Tuning a nanobody against a Bacillaceae DUF2922 protein

The starting design is a nanobody (VHH), numbered sequentially along its chain, with this sequence: QVQLQESGGGSVQAGGSLRLSCVASGSISRFSRIDWYRQAPGKQRELVAGIFRDGGTDYGDFVKGRFTISRDNAKNTVYLQMDSLKPEDTAVYYCAALLPESDDEWTEYWGHGTQVTVSS

Its target is a DUF2922 domain-containing protein from Bacillaceae, possibly just one domain of it: MSTRNLEMRFQNDENRTVTVRVPNPREDVTAEEISTVMDDILTHNVLSGTAHTIHTKVGARIVSRDIEDIAIP

The binder's CDR3 loop lies along a target strand, with D104, W106 and E108 making backbone hydrogen bonds to target T19 and R21. Binder R33, F52 and L98 rest on V46 in a target loop, and binder D58 hydrogen-bonds to target H44. All structures and changes in binding described here are computed, not measured. Each step mutates the baseline, meaning the best design so far.

1. How do S to F at position 32 and T to D at position 107 alter recognition of the target? Result: Predicted recognition worsens sharply. Binder S32 only grazes target S48, while T107 rests on target P23. The variant has no reliable placement, so neither the added bulk nor the added charge can be singled out.

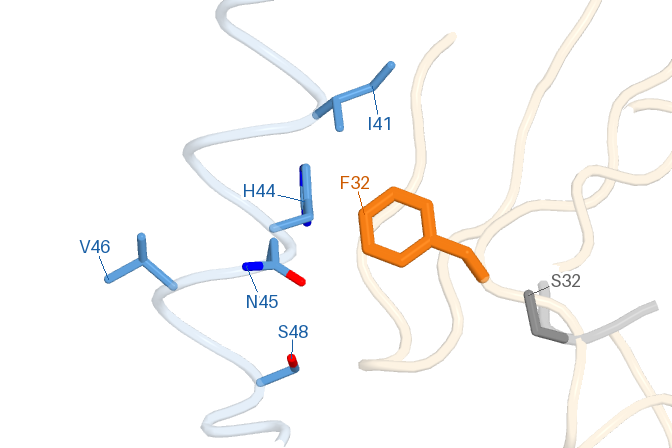
S to F at position 32 near target V46 and S48, with the old side chain gray, the new one orange and target residues blue. Each close-up shows one of several predicted models, with close polar atoms joined by dashes; the text follows the consensus of the predictions, so the two can differ.

2. With D to L at position 58, does the binder become less sticky? Result: Yes, it is predicted to be less sticky. Leucine cannot make the hydrogen bond that binder D58 forms with target H44, a plausible cause, though the new pose is uncertain.

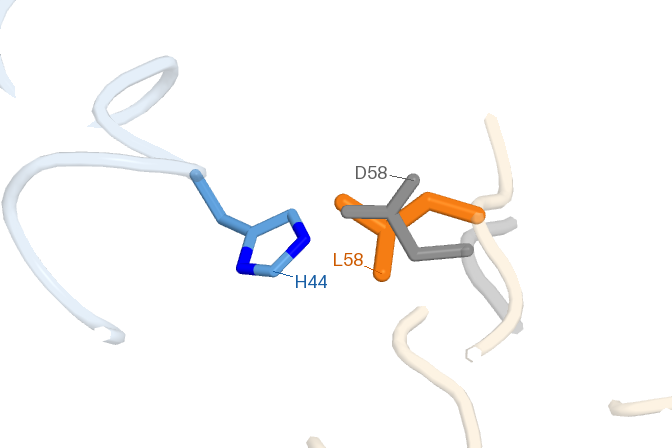
D to L at position 58, beside target H44.

3. Is the variant with R to H at position 33 and E to D at position 105 predicted to improve on the baseline? Result: No, it is a step backward. Binder R33 lies against target V46, and E105 forms a salt bridge with target R21. Both replacements are shorter and may fall short, but no dependable pose confirms this.

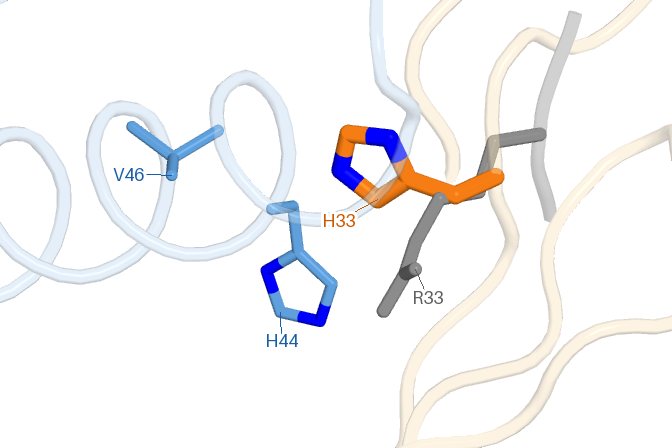
R to H at position 33, with target H44 and V46.

4. Does D to W at position 104 sacrifice binding strength? Result: No, predicted strength is about preserved. The binder trades its salt bridge with target R16 for packing on R16 and V18, and keeps the backbone bond to T19. Binder Q44 also loses its hydrogen bond to target E32. The charge at 104 appears dispensable.

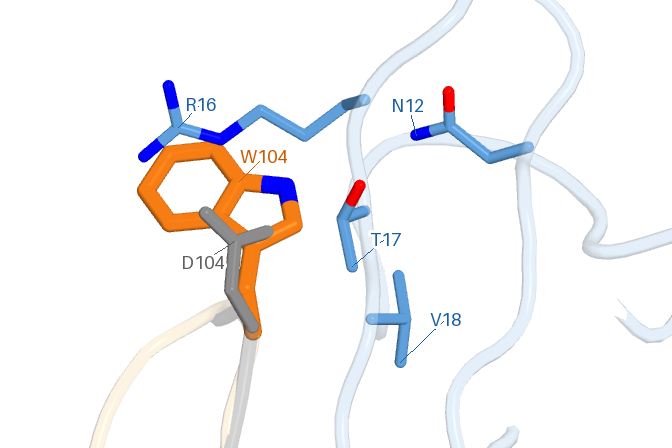
D to W at position 104, with target R16 and V18.

5. How does T to L at position 107 alter recognition? Result: Predicted recognition worsens. Binder T107 sits against target P23, and with leucine the complex cannot be placed with confidence. Threonine branches right next to the backbone, a shape that suits strands, and leucine may fit less well.

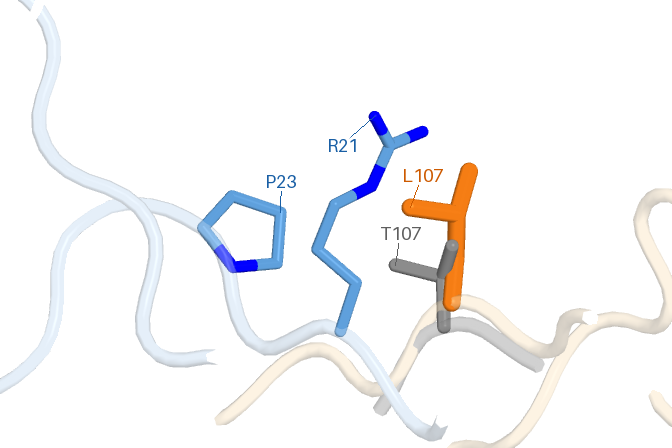
T to L at position 107, with target R21 and P23.

6. With D to E at position 58, D to R at position 104 and T to D at position 107, is the binder less sticky? Result: Yes, much less sticky in the prediction. The original residues contact target H44, R16 and P23, respectively. Arginine could repel target R16, and aspartate is a poor partner for proline, but the pose is unresolved and the cause stays open.

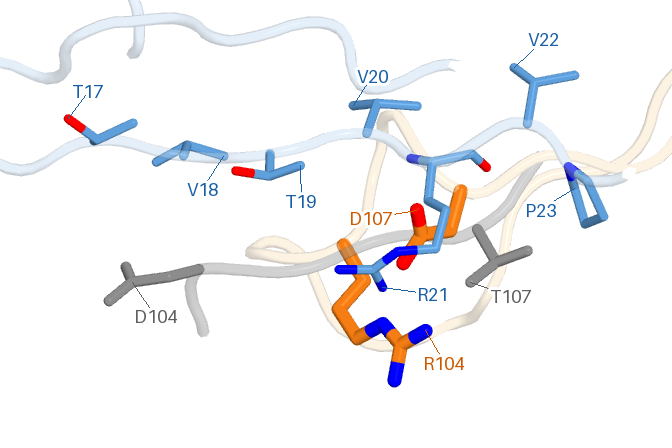
D to R at position 104 and T to D at position 107, overlaid on the baseline pose along target T17 to P23.

7. Are S to E at position 32 and F to Y at position 52 predicted to be an improvement? Result: No, they are a large step backward. Binder S32 skims target S48, and F52 leans on target V46. Added polarity near that valine may be costly, although the variant gives no trustworthy pose.

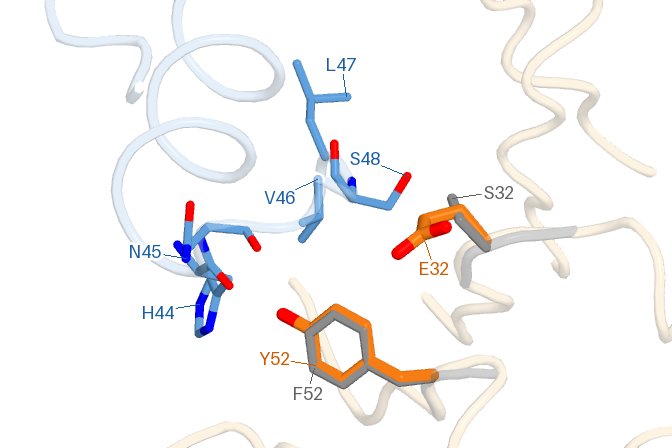
F to Y at position 52 and S to E at position 32, overlaid on the baseline pose near target V46 and S48.

8. Does F to I at position 52 sacrifice binding strength? Result: Yes, predicted strength falls. Isoleucine is still hydrophobic but lacks the flat ring that binder F52 lays on target V46. Shape probably matters, though the new contacts are uncertain.

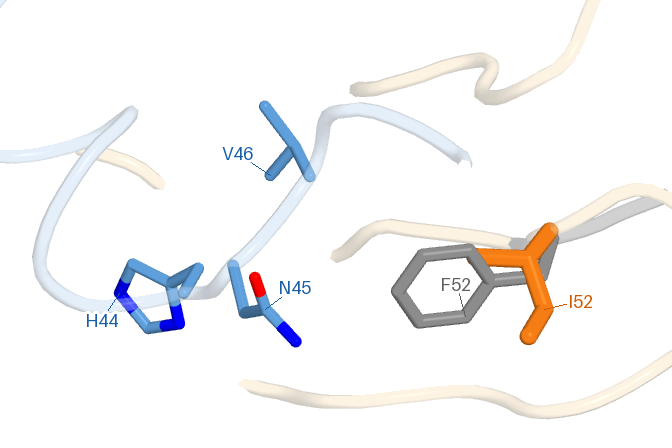
F to I at position 52, overlaid on the baseline pose beside target H44, N45 and V46.

9. How do S to P at position 32 and D to F at position 104 alter recognition? Result: Predicted recognition worsens. Binder D104 gives up the charge that pairs with target R16, and proline constrains the binder's backbone near target S48. Since tryptophan is tolerated at 104, proline is a suspect, but there is no firm pose to check.

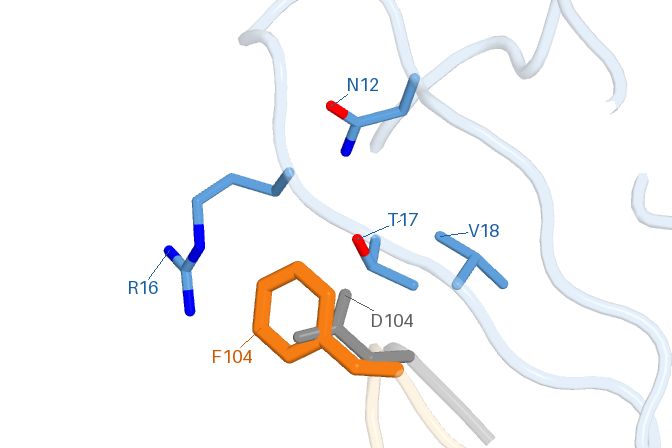
D to F at position 104, with target R16 and V18.

10. With D to A at position 104 and E to D at position 108, does stickiness drop? Result: Yes, the predicted drop is large. Both binder positions hydrogen-bond to the target strand's backbone. Alanine offers target R16 little to pack against, and aspartate favors strands poorly. Either could explain the drop, and the placement is unreliable.

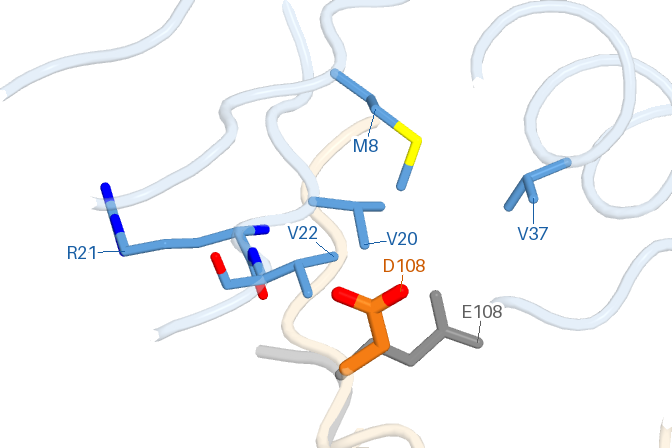
E to D at position 108, overlaid on the baseline pose near target V20, R21 and V22.

11. Are D to L at position 104 and Y to W at position 109 predicted to be an improvement? Result: Yes, and this variant becomes the baseline. Binder L104 packs against target R16 in place of the salt bridge and retains the backbone bond to T19. Binder W109 covers target P23 as tyrosine does, with a broader ring. The gain belongs to the pair.

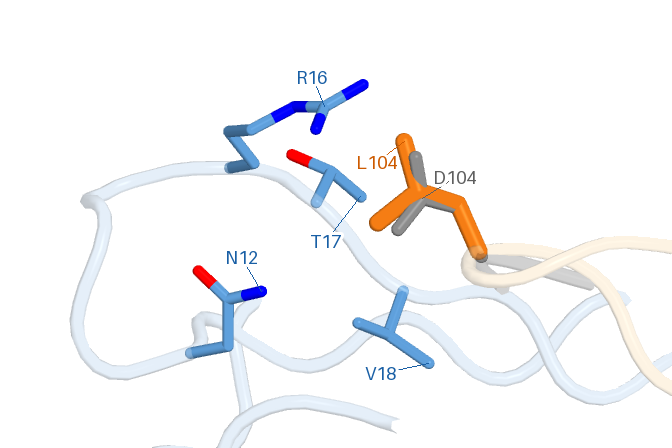
D to L at position 104, with target R16 and V18.

12. Does E to L at position 108 sacrifice binding strength? Result: No, predicted strength improves greatly, and the mutation is kept. Binder L108 preserves the backbone bond to target R21 and adds packing on V20 and V22. Replacing a charge with a hydrocarbon side chain beside these valines likely explains the gain.

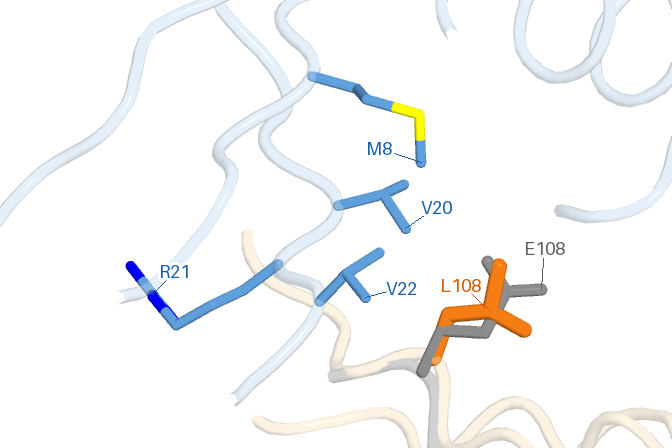
E to L at position 108, with target M8, V20, R21 and V22.

13. How do L to F at position 98, D to S at position 103 and E to P at position 105 alter recognition? Result: Predicted recognition worsens greatly. Binder L98 nestles against target V46 and L47, while D103 and E105 only brush the target strand. Phenylalanine may crowd the site, or proline may distort CDR3. Without a credible pose, both remain guesses.

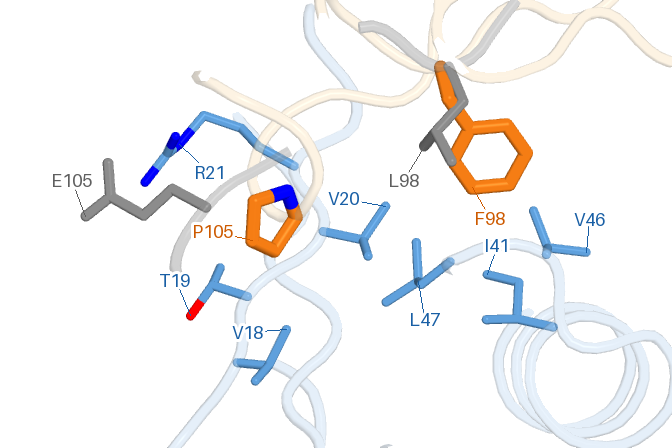
L to F at position 98 and E to P at position 105, overlaid on the baseline pose near target T19, R21, V46 and L47.

14. With D to P at position 103 and W to P at position 106, is the binder less sticky? Result: Yes, predicted stickiness falls steeply. Binder D103 scarcely meets target R16, but W106 packs on target V18, V20, L47 and T50 and bonds to the backbone of T19 and R21. Proline lacks both the large ring and a backbone NH, making 106 the likelier cause, although no clear pose emerges.

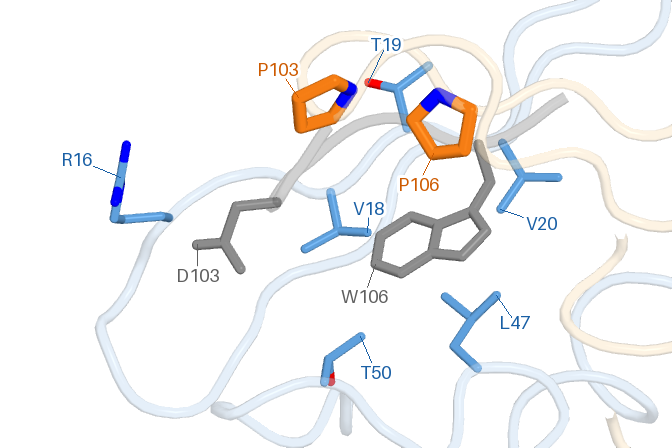
W to P at position 106 and D to P at position 103, overlaid on the baseline pose near target R16, V20 and L47.

15. Are D to G at position 35 and L to F at position 104 predicted to be an improvement? Result: No, they are a setback. Binder G35 loses a faint contact with target V46, while F104 keeps leucine's contacts. Binder R33 and Y37 gain contacts with target D40, but F52 leaves target S48 and W106 leaves target T50. The lost packing may outweigh those gains.

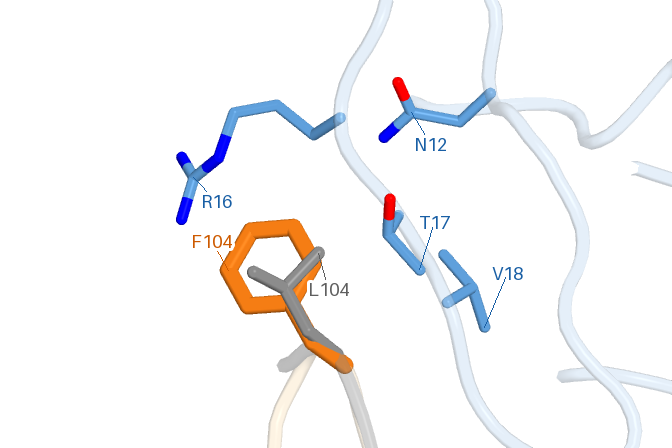
L to F at position 104, with target R16 and V18.

16. Does T to V at position 107 sacrifice binding strength? Result: No, predicted strength is roughly unchanged, and the baseline stays. Binder V107 packs on target R21 as well as P23, and binder E101 gains a salt bridge to R21. Valine shares threonine's shape, which may be why it is tolerated where leucine is not.

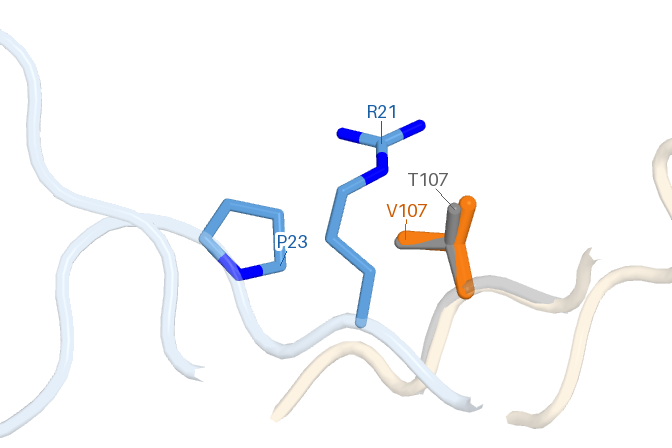
T to V at position 107, with target R21 and P23.

17. How do L to M at position 98, P to R at position 100 and T to V at position 107 alter recognition? Result: Predicted recognition improves, and all three are carried forward. Binder M98 packs on target V20 and L47 instead of V46 and L47. Binder R100 hydrogen-bonds to the backbone of target G49, where proline has no steady contact. Binder V107 and E101 engage target R21 as in step 16, and D103 settles on target T50. Valine alone is neutral, which points toward 98 or 100 without separating them.

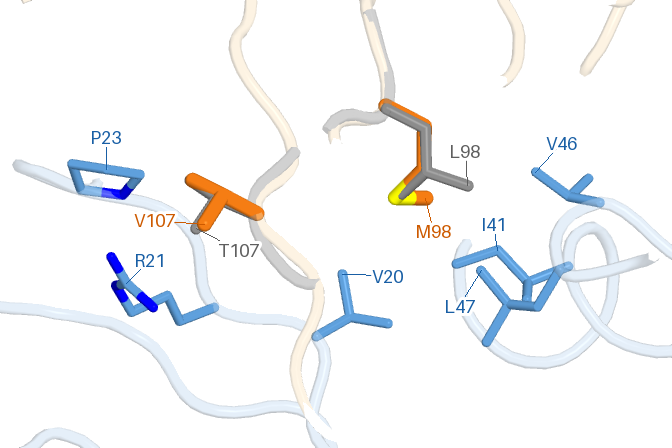
L to M at position 98 and T to V at position 107, with target V20, R21, P23 and L47.

18. With F to I at position 52 and Y to W at position 59, is the binder less sticky? Result: Yes, the prediction is weaker binding. Binder F52 now rests on target S48, which isoleucine hardly reaches. Position 59 only grazes target H44 either way. Binder R33 and D58 lose their hydrogen bonds to H44, and binder Y37 replaces binder L47 against target D40. This echoes step 8 in suggesting that the ring at 52 matters.

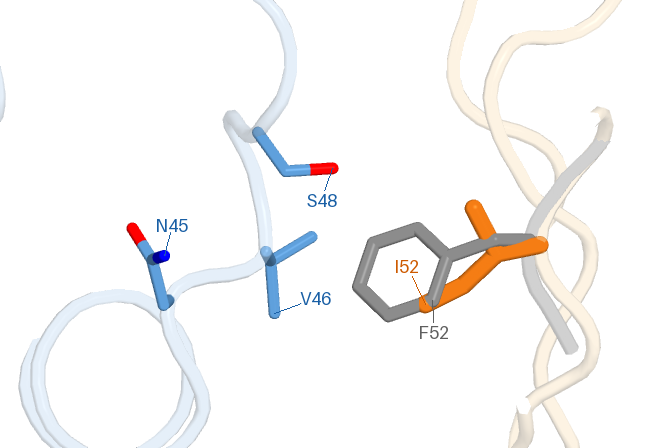
F to I at position 52, with target N45, V46 and S48.

19. Are D to E at position 103 and L to R at position 108 predicted to be an improvement? Result: No, they are far worse. Binder E103 trades packing on target T50 for a salt bridge to R16, but approaches the like-charged E14. Binder R108 keeps its backbone bond yet loses the packing on target V20 and V22, probably the larger cost given step 12. Contacts with target H44, E32 and E33 also lapse, while binder L104 gains packing on target V18.

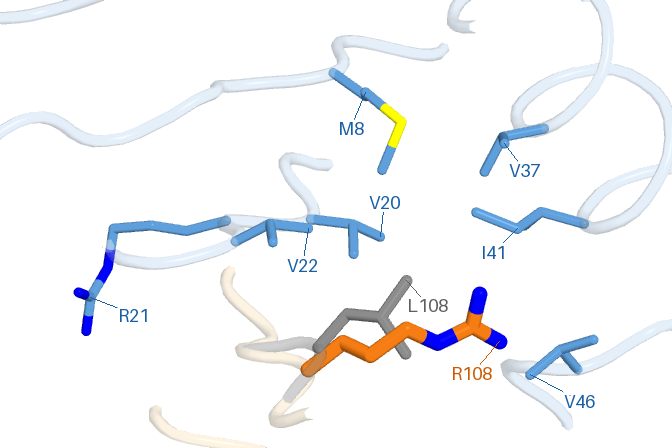
L to R at position 108, with target M8, V20, R21 and V22.

The best design comes from step 17, has a confidently modelled interface and is predicted to bind far better than the start. It carries M98, R100, L104, V107, L108 and W109: QVQLQESGGGSVQAGGSLRLSCVASGSISRFSRIDWYRQAPGKQRELVAGIFRDGGTDYGDFVKGRFTISRDNAKNTVYLQMDSLKPEDTAVYYCAAMLRESDLEWVLWWGHGTQVTVSS

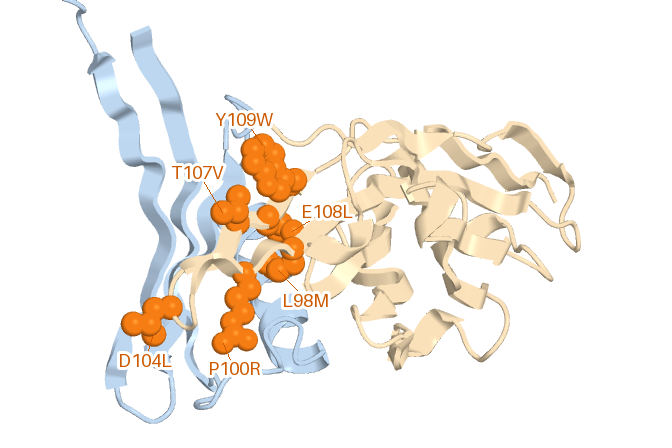
The final complex, with the target pale blue, the binder pale orange and side chains that differ from the start as orange spheres.

What does this target want from a binder? The predictions favor a CDR3 that pairs with the backbone of target T19 and R21 and covers the nearby hydrophobic surface. The clearest preference is leucine at binder position 108, against target V20 and V22. Tryptophan at 106 and methionine at 98 meet target V20 and L47, while a compact threonine or valine at 107 and an aromatic ring at 109 meet P23. At 104, packing on target R16 can replace a salt bridge. Around this core, the favored design keeps the ring of binder F52, R33 and D58 at target H44, and R100 reaching the backbone of target G49.

The predictions disfavor charge at 108, leucine at 58 or 107, and isoleucine at 52. Variants with new prolines in CDR3, aspartate at 107 or replacements for S32 also fare poorly, though these changes only appear alongside others.